Side-chain replacements in a nanobody against RecX

The target is the regulatory protein RecX from Cytophagales, possibly just one domain of it. The site is a glutamate-rich surface of helices and adjoining loops.

Target sequence: MNARVRKKLIQVARGRASQLTFQNLIYEAELGLNLDNNYEKAQLTEVIDEISEEEHAEGRPLLSALVSTKGYKNQGDNFFRLCERLGYGNWRELKKNSEFLEEQRKACREFWQDRENFQTYL

Starting nanobody (VHH): EVQLVESGGRLVRTGGSLRLSCAASGSLSSFDVVGWFRQAPGKEREVVALIAIRNGRTWHADFVKGRFTISRDNAKNTVYLQMNSLKPEDTAVYYCAAYSLSLRELYWGQGTQVTVSS

Predicted structure:
């Protein structure tokens, strides 16, 4: 699990960092990945999926919901495919539900803006 | 082979209560998350409640908050869903499912029918 990426996503959840895109994530977490390379895009996807799966196993919200997919072709489905693997439903239907992603993002903000949660689980 | 067996589904009146059970054939500690899901006729399956096995942390969908409670009994190797203040909209087949992080696999039970009458 990548601790730099996780810390950045927690900062986003707390309102301490602005918009997090794939490119911002690569730069700020020093990943050294090239989004024009399909293999390296898949590595980034695995990095953010692993973070959410480990949070899920501990009963915490899916931090990868906070990654913005705006401006990146074929990256808009990743979070919903993860949610399908975790049992939330069919990924296409989850994507069509205009409230689902925002509900997951809201859960992240509520969890990590709680002072005790932040101090305990960072 | 992991098996999950749900029980407790039946017909109840609006406002009634019901407890569902999910018994695992192996130890619950072999899973990271166990949950209850439901599927009404003609609708997609949806998550109702989840429990993280290791630490007991729970999550409940907004449409059941205050009415349904997930819990576990490690000694009985069982996860429960206590359903109170039942509404006709809660009519569905309820499924138990368990997620293994190490295997990245989700295991499903066969389902139990809950019917809430007016």
């Amino acid at each position: 699990m990548n601790a730099r990426v996780r810390k950045k996503l927690i900062q986003v959840a707390r309102g301490r960092a602005s918009q997090l895109t794939f490119q911002n994530l690569i730069y700020e977490a020093e990943l050294g990945l090239n989004l024009d390379n399909n293999y390296e895009k898949a590595q980034l996807t695995e990095v953010i999926d692993e973070i959410s799966e480990e949070e899920h196993a501990e009963g915490r919200p899916l931090l990868s919901a906070l990654v913005s997919t705006k401006g990146y072709k074929n990256q808009g489905d990743n979070f919903f495919r993860l949610c399908e693997r975790l049992g939330y439903g069919n990924w296409r239907e989850l994507k069509k539900n205009s409230e689902f992603l925002e509900e997951q993002r809201k859960a992240c903000r509520e969890f990590w803006q709680d002072r005790e949660n932040f101090q305990t689980y960072l | 082979e992991v098996q999950l067996v749900e029980s407790g589904g039946r017909l109840v009146r609006t406002g009634g209560s019901l407890r569902l059970s999910c018994a695992a054939s192996g130890s619950l500690s072999s899973f990271d998350v166990v949950g209850w899901f439901r599927q009404a006729p003609g609708k997609e399956r949806e998550v109702v409640a989840l429990i993280a096995i290791r630490n007991g942390r729970t999550w409940h969908a907004d449409f059941v908050k205050g009415r349904f409670t997930i819990s576990r009994d490690n000694a009985k190797n069982t996860v429960y869903l206590q359903m109170n203040s039942l509404k006709p909209e809660d009519t569905a087949v309820y499924y138990c499912a368990a997620y293994s992080l190490s295997l990245r696999e989700l295991y499903w039970g066969q389902g139990t029918q809950v019917t809430v009458s007016s």

All structures and binding effects here are predicted by computation, and none is measured. Numbering runs sequentially along each chain, without an antibody scheme. Replacements are always in the nanobody, and each mutant is built on and compared with the incumbent, the best design so far.

1. Asp32Asn and Arg57Ile alter a CDR1 aspartate resting on target Ala57 and a CDR2 arginine that touches target Gly59 and hydrogen-bonds to target Tyr121. The prediction is a loss in affinity. Ile57 touches both partners without the hydrogen bond, and binder Asn55 loses its bond to the target Glu58 side chain, which together may explain the decline.

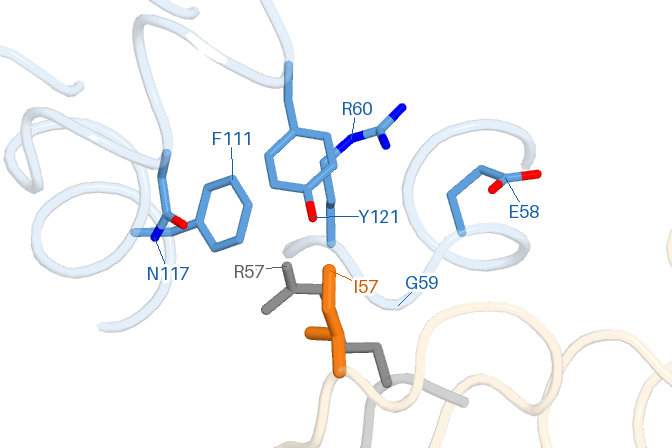
Arg57Ile near target Gly59 and Tyr121, with the old side chain gray, the new one orange and target residues blue. Each close-up shows one of several predicted models, with close polar atoms joined by dashes; the discussion ignores those that don't recur across predictions.

2. Val33Thr, at a CDR1 valine lying against target His56 and Ala57, comes with the same Arg57Ile. Predicted binding is far stronger, and this mutant becomes the incumbent. Thr33 hydrogen-bonds to the target His56 backbone, and binder Asp62 gains a salt bridge to target Lys106. Adding a hydroxyl while keeping valine's shape plausibly helps, though neither replacement is tested alone.

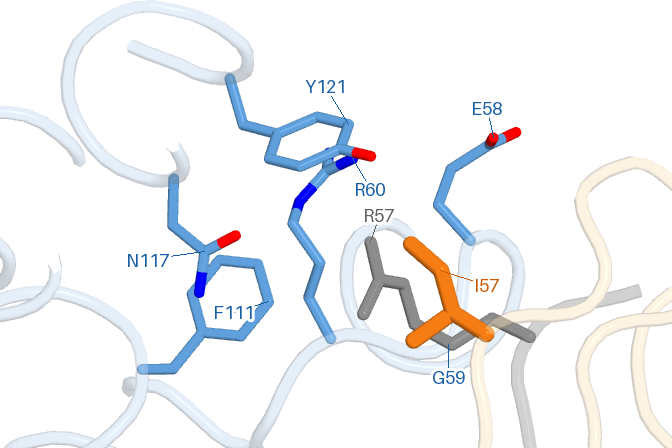
Arg57Ile beside target Gly59, Phe111 and Tyr121.

3. Asp32Asn and Leu50Ser change the contact with target Ala57 and a CDR2 leucine that grazes target His56 and Tyr88. The pair is predicted to be very harmful to binding, and no reliable complex emerges. Leucine may fill space that a small polar serine leaves empty.

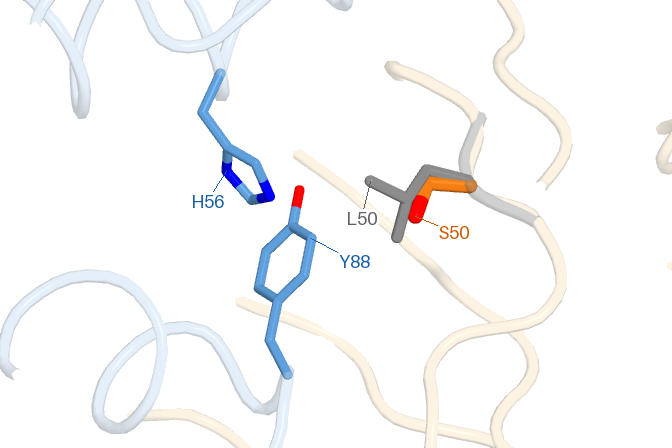
Leu50Ser laid onto the earlier pose, near target His56 and Tyr88.

4. Thr33Val and Ile57Leu replace the threonine bonded to target His56 and the isoleucine against target Gly59 and Tyr121. Judged against the incumbent, they confer greatly diminished predicted binding. The nanobody's placement is uncertain. Valine lacks the bonding hydroxyl, but the starting design docks with Val33, so Leu57 may share the blame.

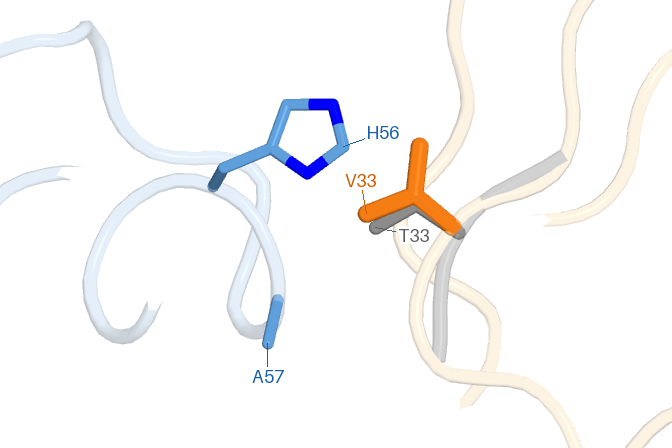
Thr33Val laid onto the earlier pose, beside target His56 and Ala57.

5. Asp32Tyr and Leu106Phe put rings at the target Ala57 contact and at a CDR3 leucine brushing target Arg85, Leu86 and Gly87. Interaction is expected to be strongly disfavoured. No dependable binding geometry appears, so crowding by the larger side chains is only a guess.

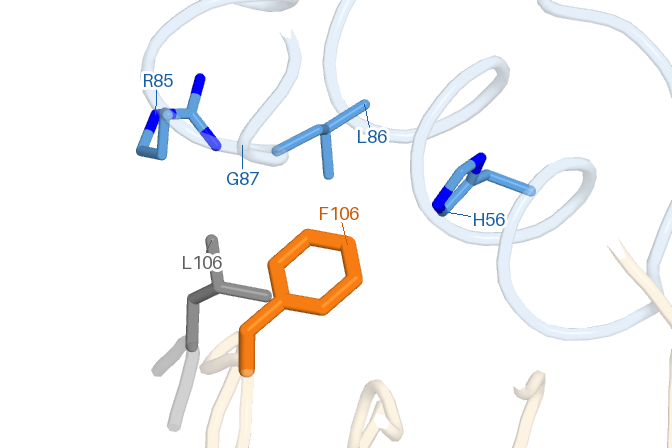
Leu106Phe near target Arg85, Leu86 and Gly87.

6. Thr33Leu and Arg104Tyr replace the partner of target His56 and a CDR3 arginine salt-bridged to target Glu46 and Glu53. The computed result is a large loss in affinity, without a trustworthy pose. Removing both a hydroxyl and a positive charge probably costs two polar anchors at once.

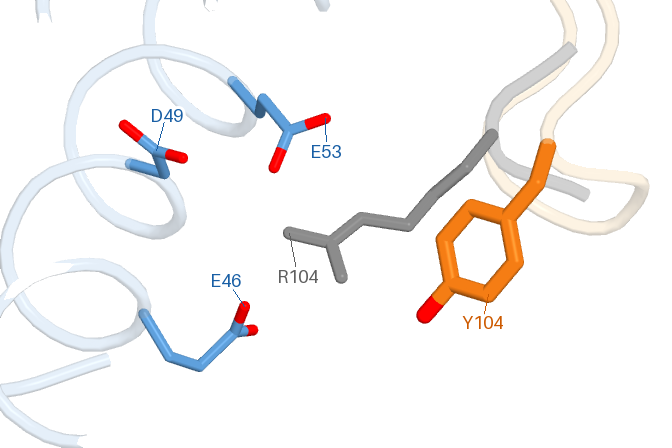
Arg104Tyr laid onto the earlier pose, near target Glu46, Asp49 and Glu53.

7. Thr33Ser and Arg54His change that same threonine and a CDR2 arginine paired with target Glu58. Modelled binding is much weaker than the incumbent's. Ser33 touches target Ala57 without making the backbone bond, and His54 finds no steady partner. A hydroxyl alone seems insufficient, perhaps because threonine's methyl group helps aim it.

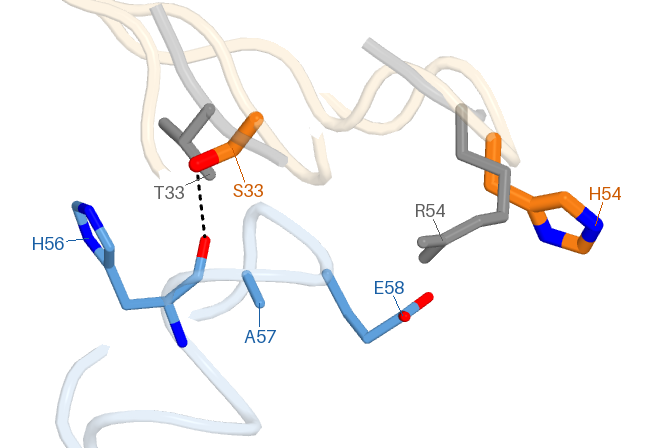
Thr33Ser and Arg54His with target His56, Ala57 and Glu58.

8. Asp32Asn, next to target Ala57, accompanies Asn55Lys, at a CDR2 asparagine bonded to the backbone and side chain of target Glu58. The combination is very harmful to predicted binding. Lys55 forms a salt bridge with that glutamate while binder Arg54 loses its own, suggesting competition for one carboxylate. Binder Arg104 also lets go of target Glu46.

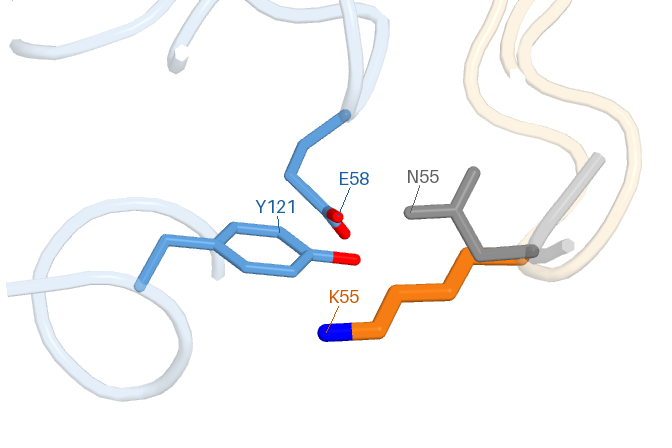
Asn55Lys near target Glu58 and Tyr121.

9. Trp59Thr and Tyr99Ser shrink a CDR2 tryptophan on target Glu103 and a CDR3 tyrosine that hydrogen-bonds to target Glu53 and covers target His56 and Leu86. They confer sharply diminished binding in the model, which settles on no convincing complex. Small side chains presumably cannot span the gaps these rings fill.

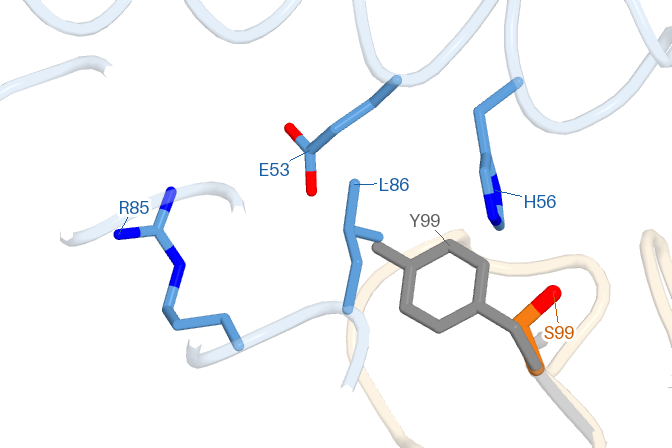
Tyr99Ser laid onto the earlier pose, among target Glu53, His56 and Leu86.

10. Asp32Asn, again at target Ala57, comes with Thr58Ser, at a CDR2 position without lasting target contact. Interaction is predicted to be favoured, and both replacements join Thr33 and Ile57 in the new incumbent. Asn32 keeps the alanine contact and Ser58 makes none, while binder Lys65 approaches the like-charged target Lys106. These contacts do not explain the gain.

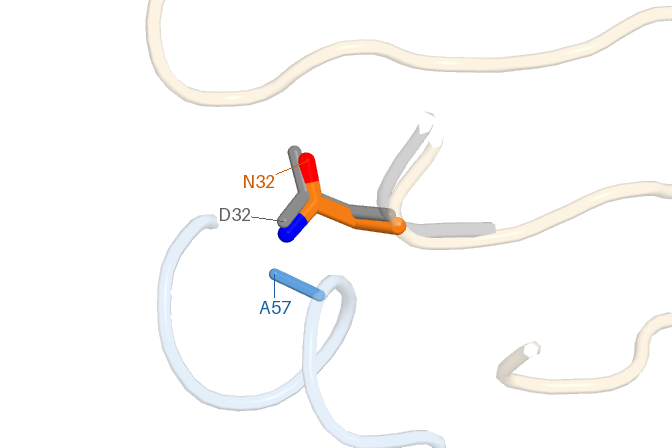
Asp32Asn beside target Ala57.

11. Asn32Ile and Arg104His replace the neighbour of target Ala57 and the CDR3 arginine, which in this incumbent pairs only with target Glu53. Computed affinity falls steeply, and the pose is unresolved. Histidine, shorter and mostly neutral, is probably a poor partner for glutamate, although Ile32 may also contribute.

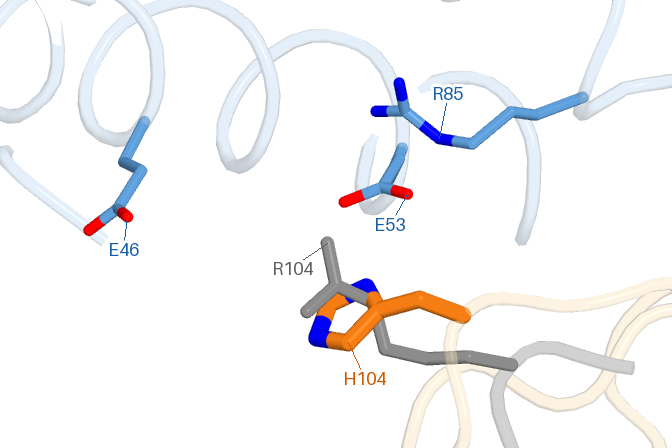
Arg104His near target Glu46, Glu53 and Arg85.

12. Arg104Lys and Leu106Trp alter the bridge to target Glu53 and the light contact with target Arg85 to Gly87. Predicted binding is far weaker than the incumbent's. Lys104 keeps the bridge, and Trp106 bonds to the target Arg85 backbone and lies against the next two residues. However, contacts with target Glu93 and Glu103 disappear, so the local gain may come at the expense of fit elsewhere.

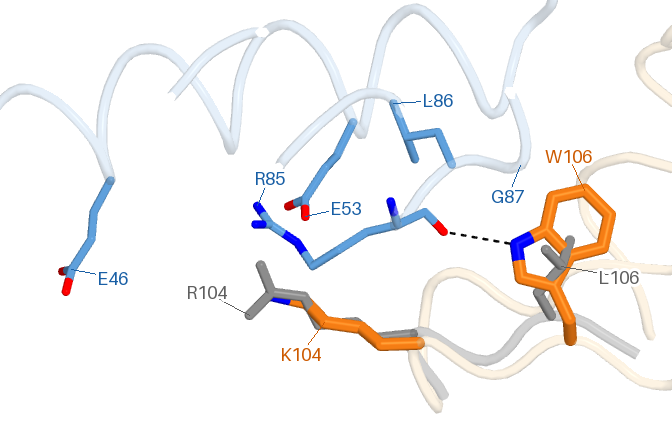
Leu106Trp and Arg104Lys with target Glu53, Arg85, Leu86 and Gly87.

13. Ile57Arg and Tyr99Trp replace the isoleucine on target Gly59 and Tyr121 and the tyrosine bonded to target Glu53. For modelled binding, this is very harmful. Arg57 bonds to target Tyr121 and reaches target Phe111, while Trp99 keeps the packing but loses the hydrogen bond. That loss, with binder Trp59 and Asp62 leaving target Glu103, may outweigh the additions.

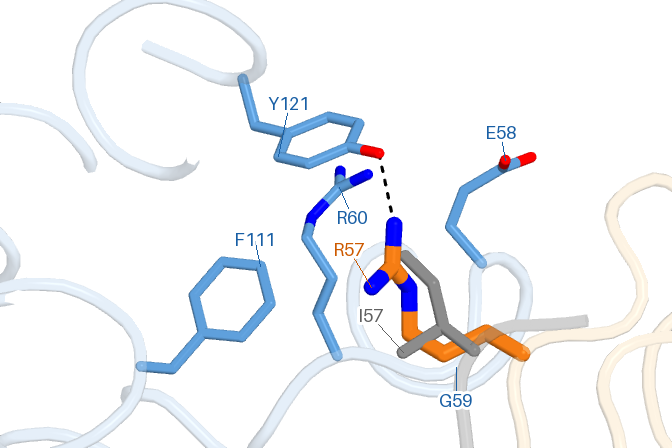
Ile57Arg among target Gly59, Phe111 and Tyr121.

14. Leu50Val and Arg104Lys shorten a leucine now seated against target His56 and the arginine bridging to target Glu53. They confer much poorer predicted binding. The nanobody shifts, Val50 only skims target Tyr88, Lys104 has no stable partner, and binder Thr33 loses its backbone bond. Even conservative shortening seems able to unseat this interface.

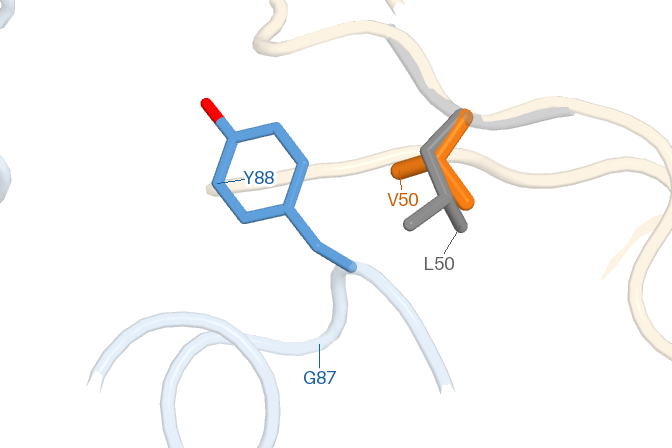
Leu50Val near target Gly87 and Tyr88, with the old binder laid onto the new pose.

15. Thr33Tyr and Asn55His replace the residues bonded to the backbones of target His56 and Glu58, respectively. Interaction is expected to be heavily disfavoured. Tyr33 still touches the histidine but bonds to the target Leu86 backbone, and His55 hardly reaches target Glu58 and Tyr121. One new bond apparently cannot repay two lost ones and reduced packing elsewhere.

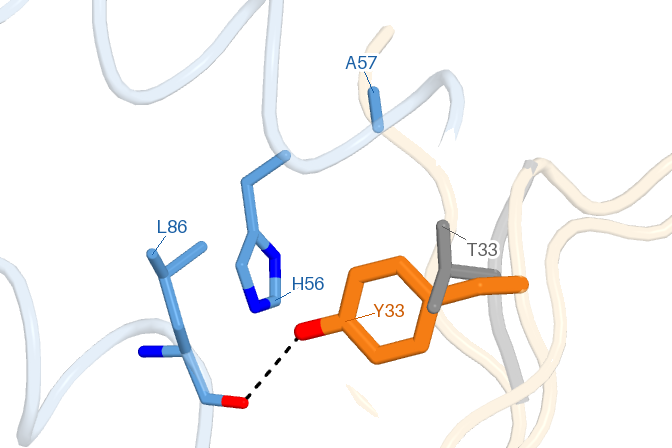
Thr33Tyr with target His56, Ala57 and Leu86.

16. Thr33Met and Ile57Leu change the partner of target His56 and the contact with target Gly59 and Tyr121. The prediction is a large loss in affinity. Met33 touches the histidine without a hydrogen bond, Leu57 misses the tyrosine, and contacts with target Glu103 drop away. Both polarity and branching probably matter.

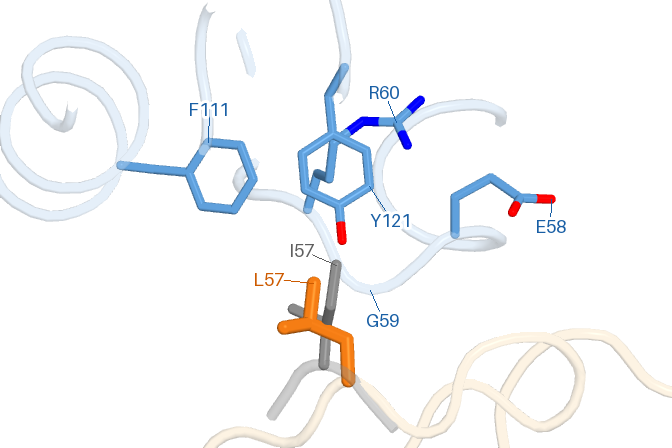
Ile57Leu near target Gly59 and Tyr121.

17. Leu50Ile and Arg104Asp reshape the residue against target His56 and reverse the charge facing target Glu53. Computed binding is far weaker than the incumbent's, with no credible docking arrangement. Repulsion between aspartate and this acidic patch is a likely contributor.

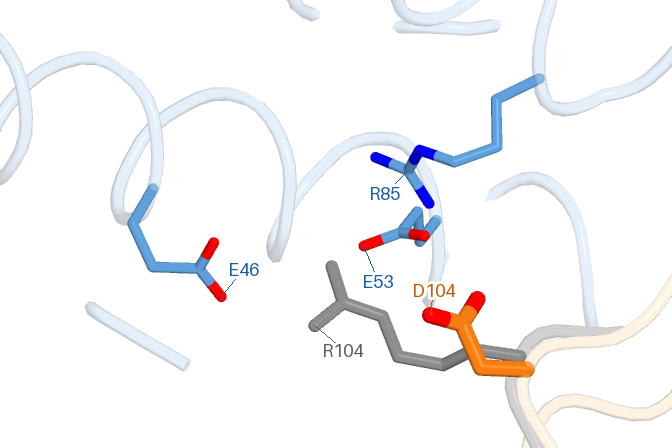
Arg104Asp laid onto the earlier pose, near target Glu46, Glu53 and Arg85.

18. Leu50Val and Leu106Phe replace the leucines on target His56 and beside target Arg85 to Gly87. The pair is predicted to harm binding severely, and there is no reliable structure to interpret. Each replacement also appears in an earlier losing pair, which casts suspicion on both but isolates neither.

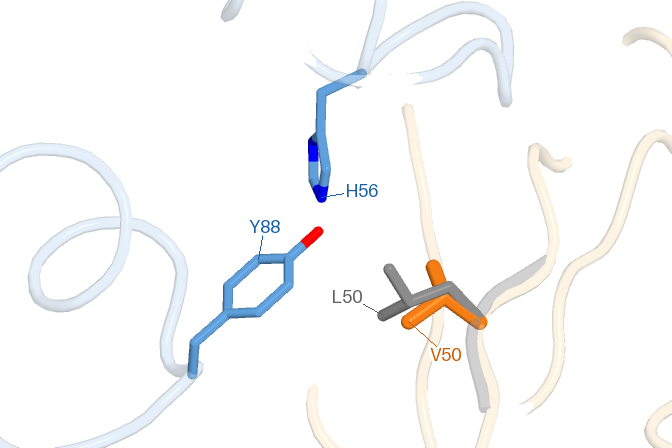
Leu50Val laid onto the earlier pose, by target His56 and Tyr88.

19. Asn32Leu and Arg54Lys alter the contact with target Ala57 and the salt bridge to target Glu58. Against the incumbent, they confer greatly diminished predicted binding, and the placement is again uncertain. Lysine may lack arginine's reach and bonding geometry, or position 32 may prefer a polar side chain.

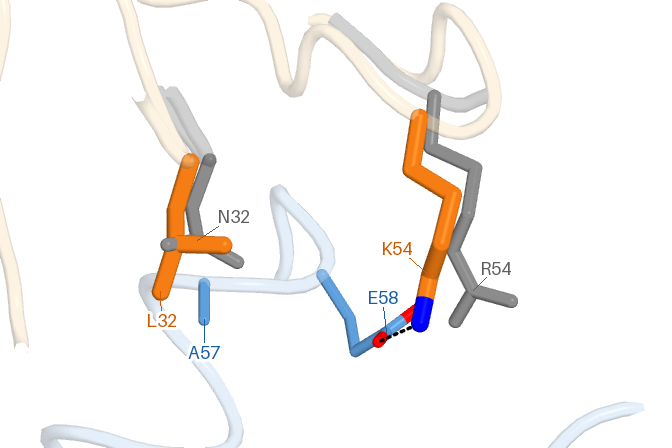
Arg54Lys and Asn32Leu beside target Ala57 and Glu58.

The best design overall is mutant 10, carrying Asp32Asn, Val33Thr, Arg57Ile and Thr58Ser. Its interface is confidently modelled, and its predicted binding is far better than the starting nanobody's.

Final sequence: EVQLVESGGRLVRTGGSLRLSCAASGSLSSFNTVGWFRQAPGKEREVVALIAIRNGISWHADFVKGRFTISRDNAKNTVYLQMNSLKPEDTAVYYCAAYSLSLRELYWGQGTQVTVSS

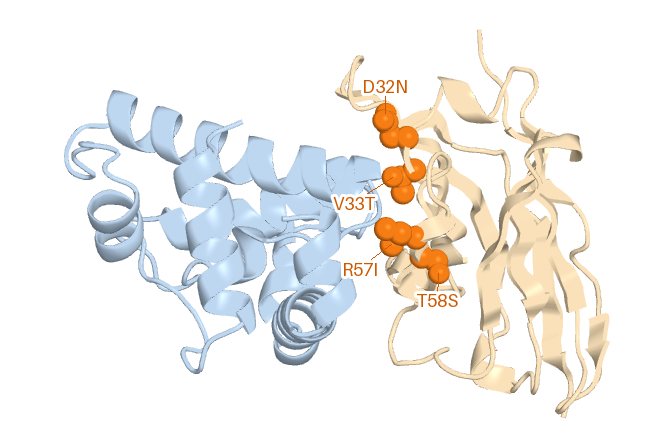
The final complex, with the target pale blue, the binder pale orange and side chains that differ from the start as orange spheres.

So what does this RecX surface want? The predictions favour a nanobody that grips the target helix from Glu53 to Glu58 with well-placed polar groups. Binder Thr33 and Asn55 bond to its backbone, Tyr99 bonds to target Glu53, and Arg54 and Arg104 pair with target Glu58 and Glu53, respectively.

Around that core, they favour closely fitted packing: binder Leu50 on target His56, Ile57 on target Gly59 and Tyr121, and Trp59 on target Glu103. Binder Leu101 lies along the helix, and framework Phe37, Val47 and Trp108 cover target Gly87 and Tyr88, although these four binder positions are never varied. Binder position 32 does best small and polar.

Since replacements come in pairs, individual preferences remain inferences. With that caution, the predictions argue against anything tried in place of threonine at binder position 33, bulky rings at 32 or 106, shrinking the interface aromatics, and exchanging Arg54 or Arg104, even for lysine. They favour keeping the whole footprint, out to target Glu103, over adding one attractive local contact.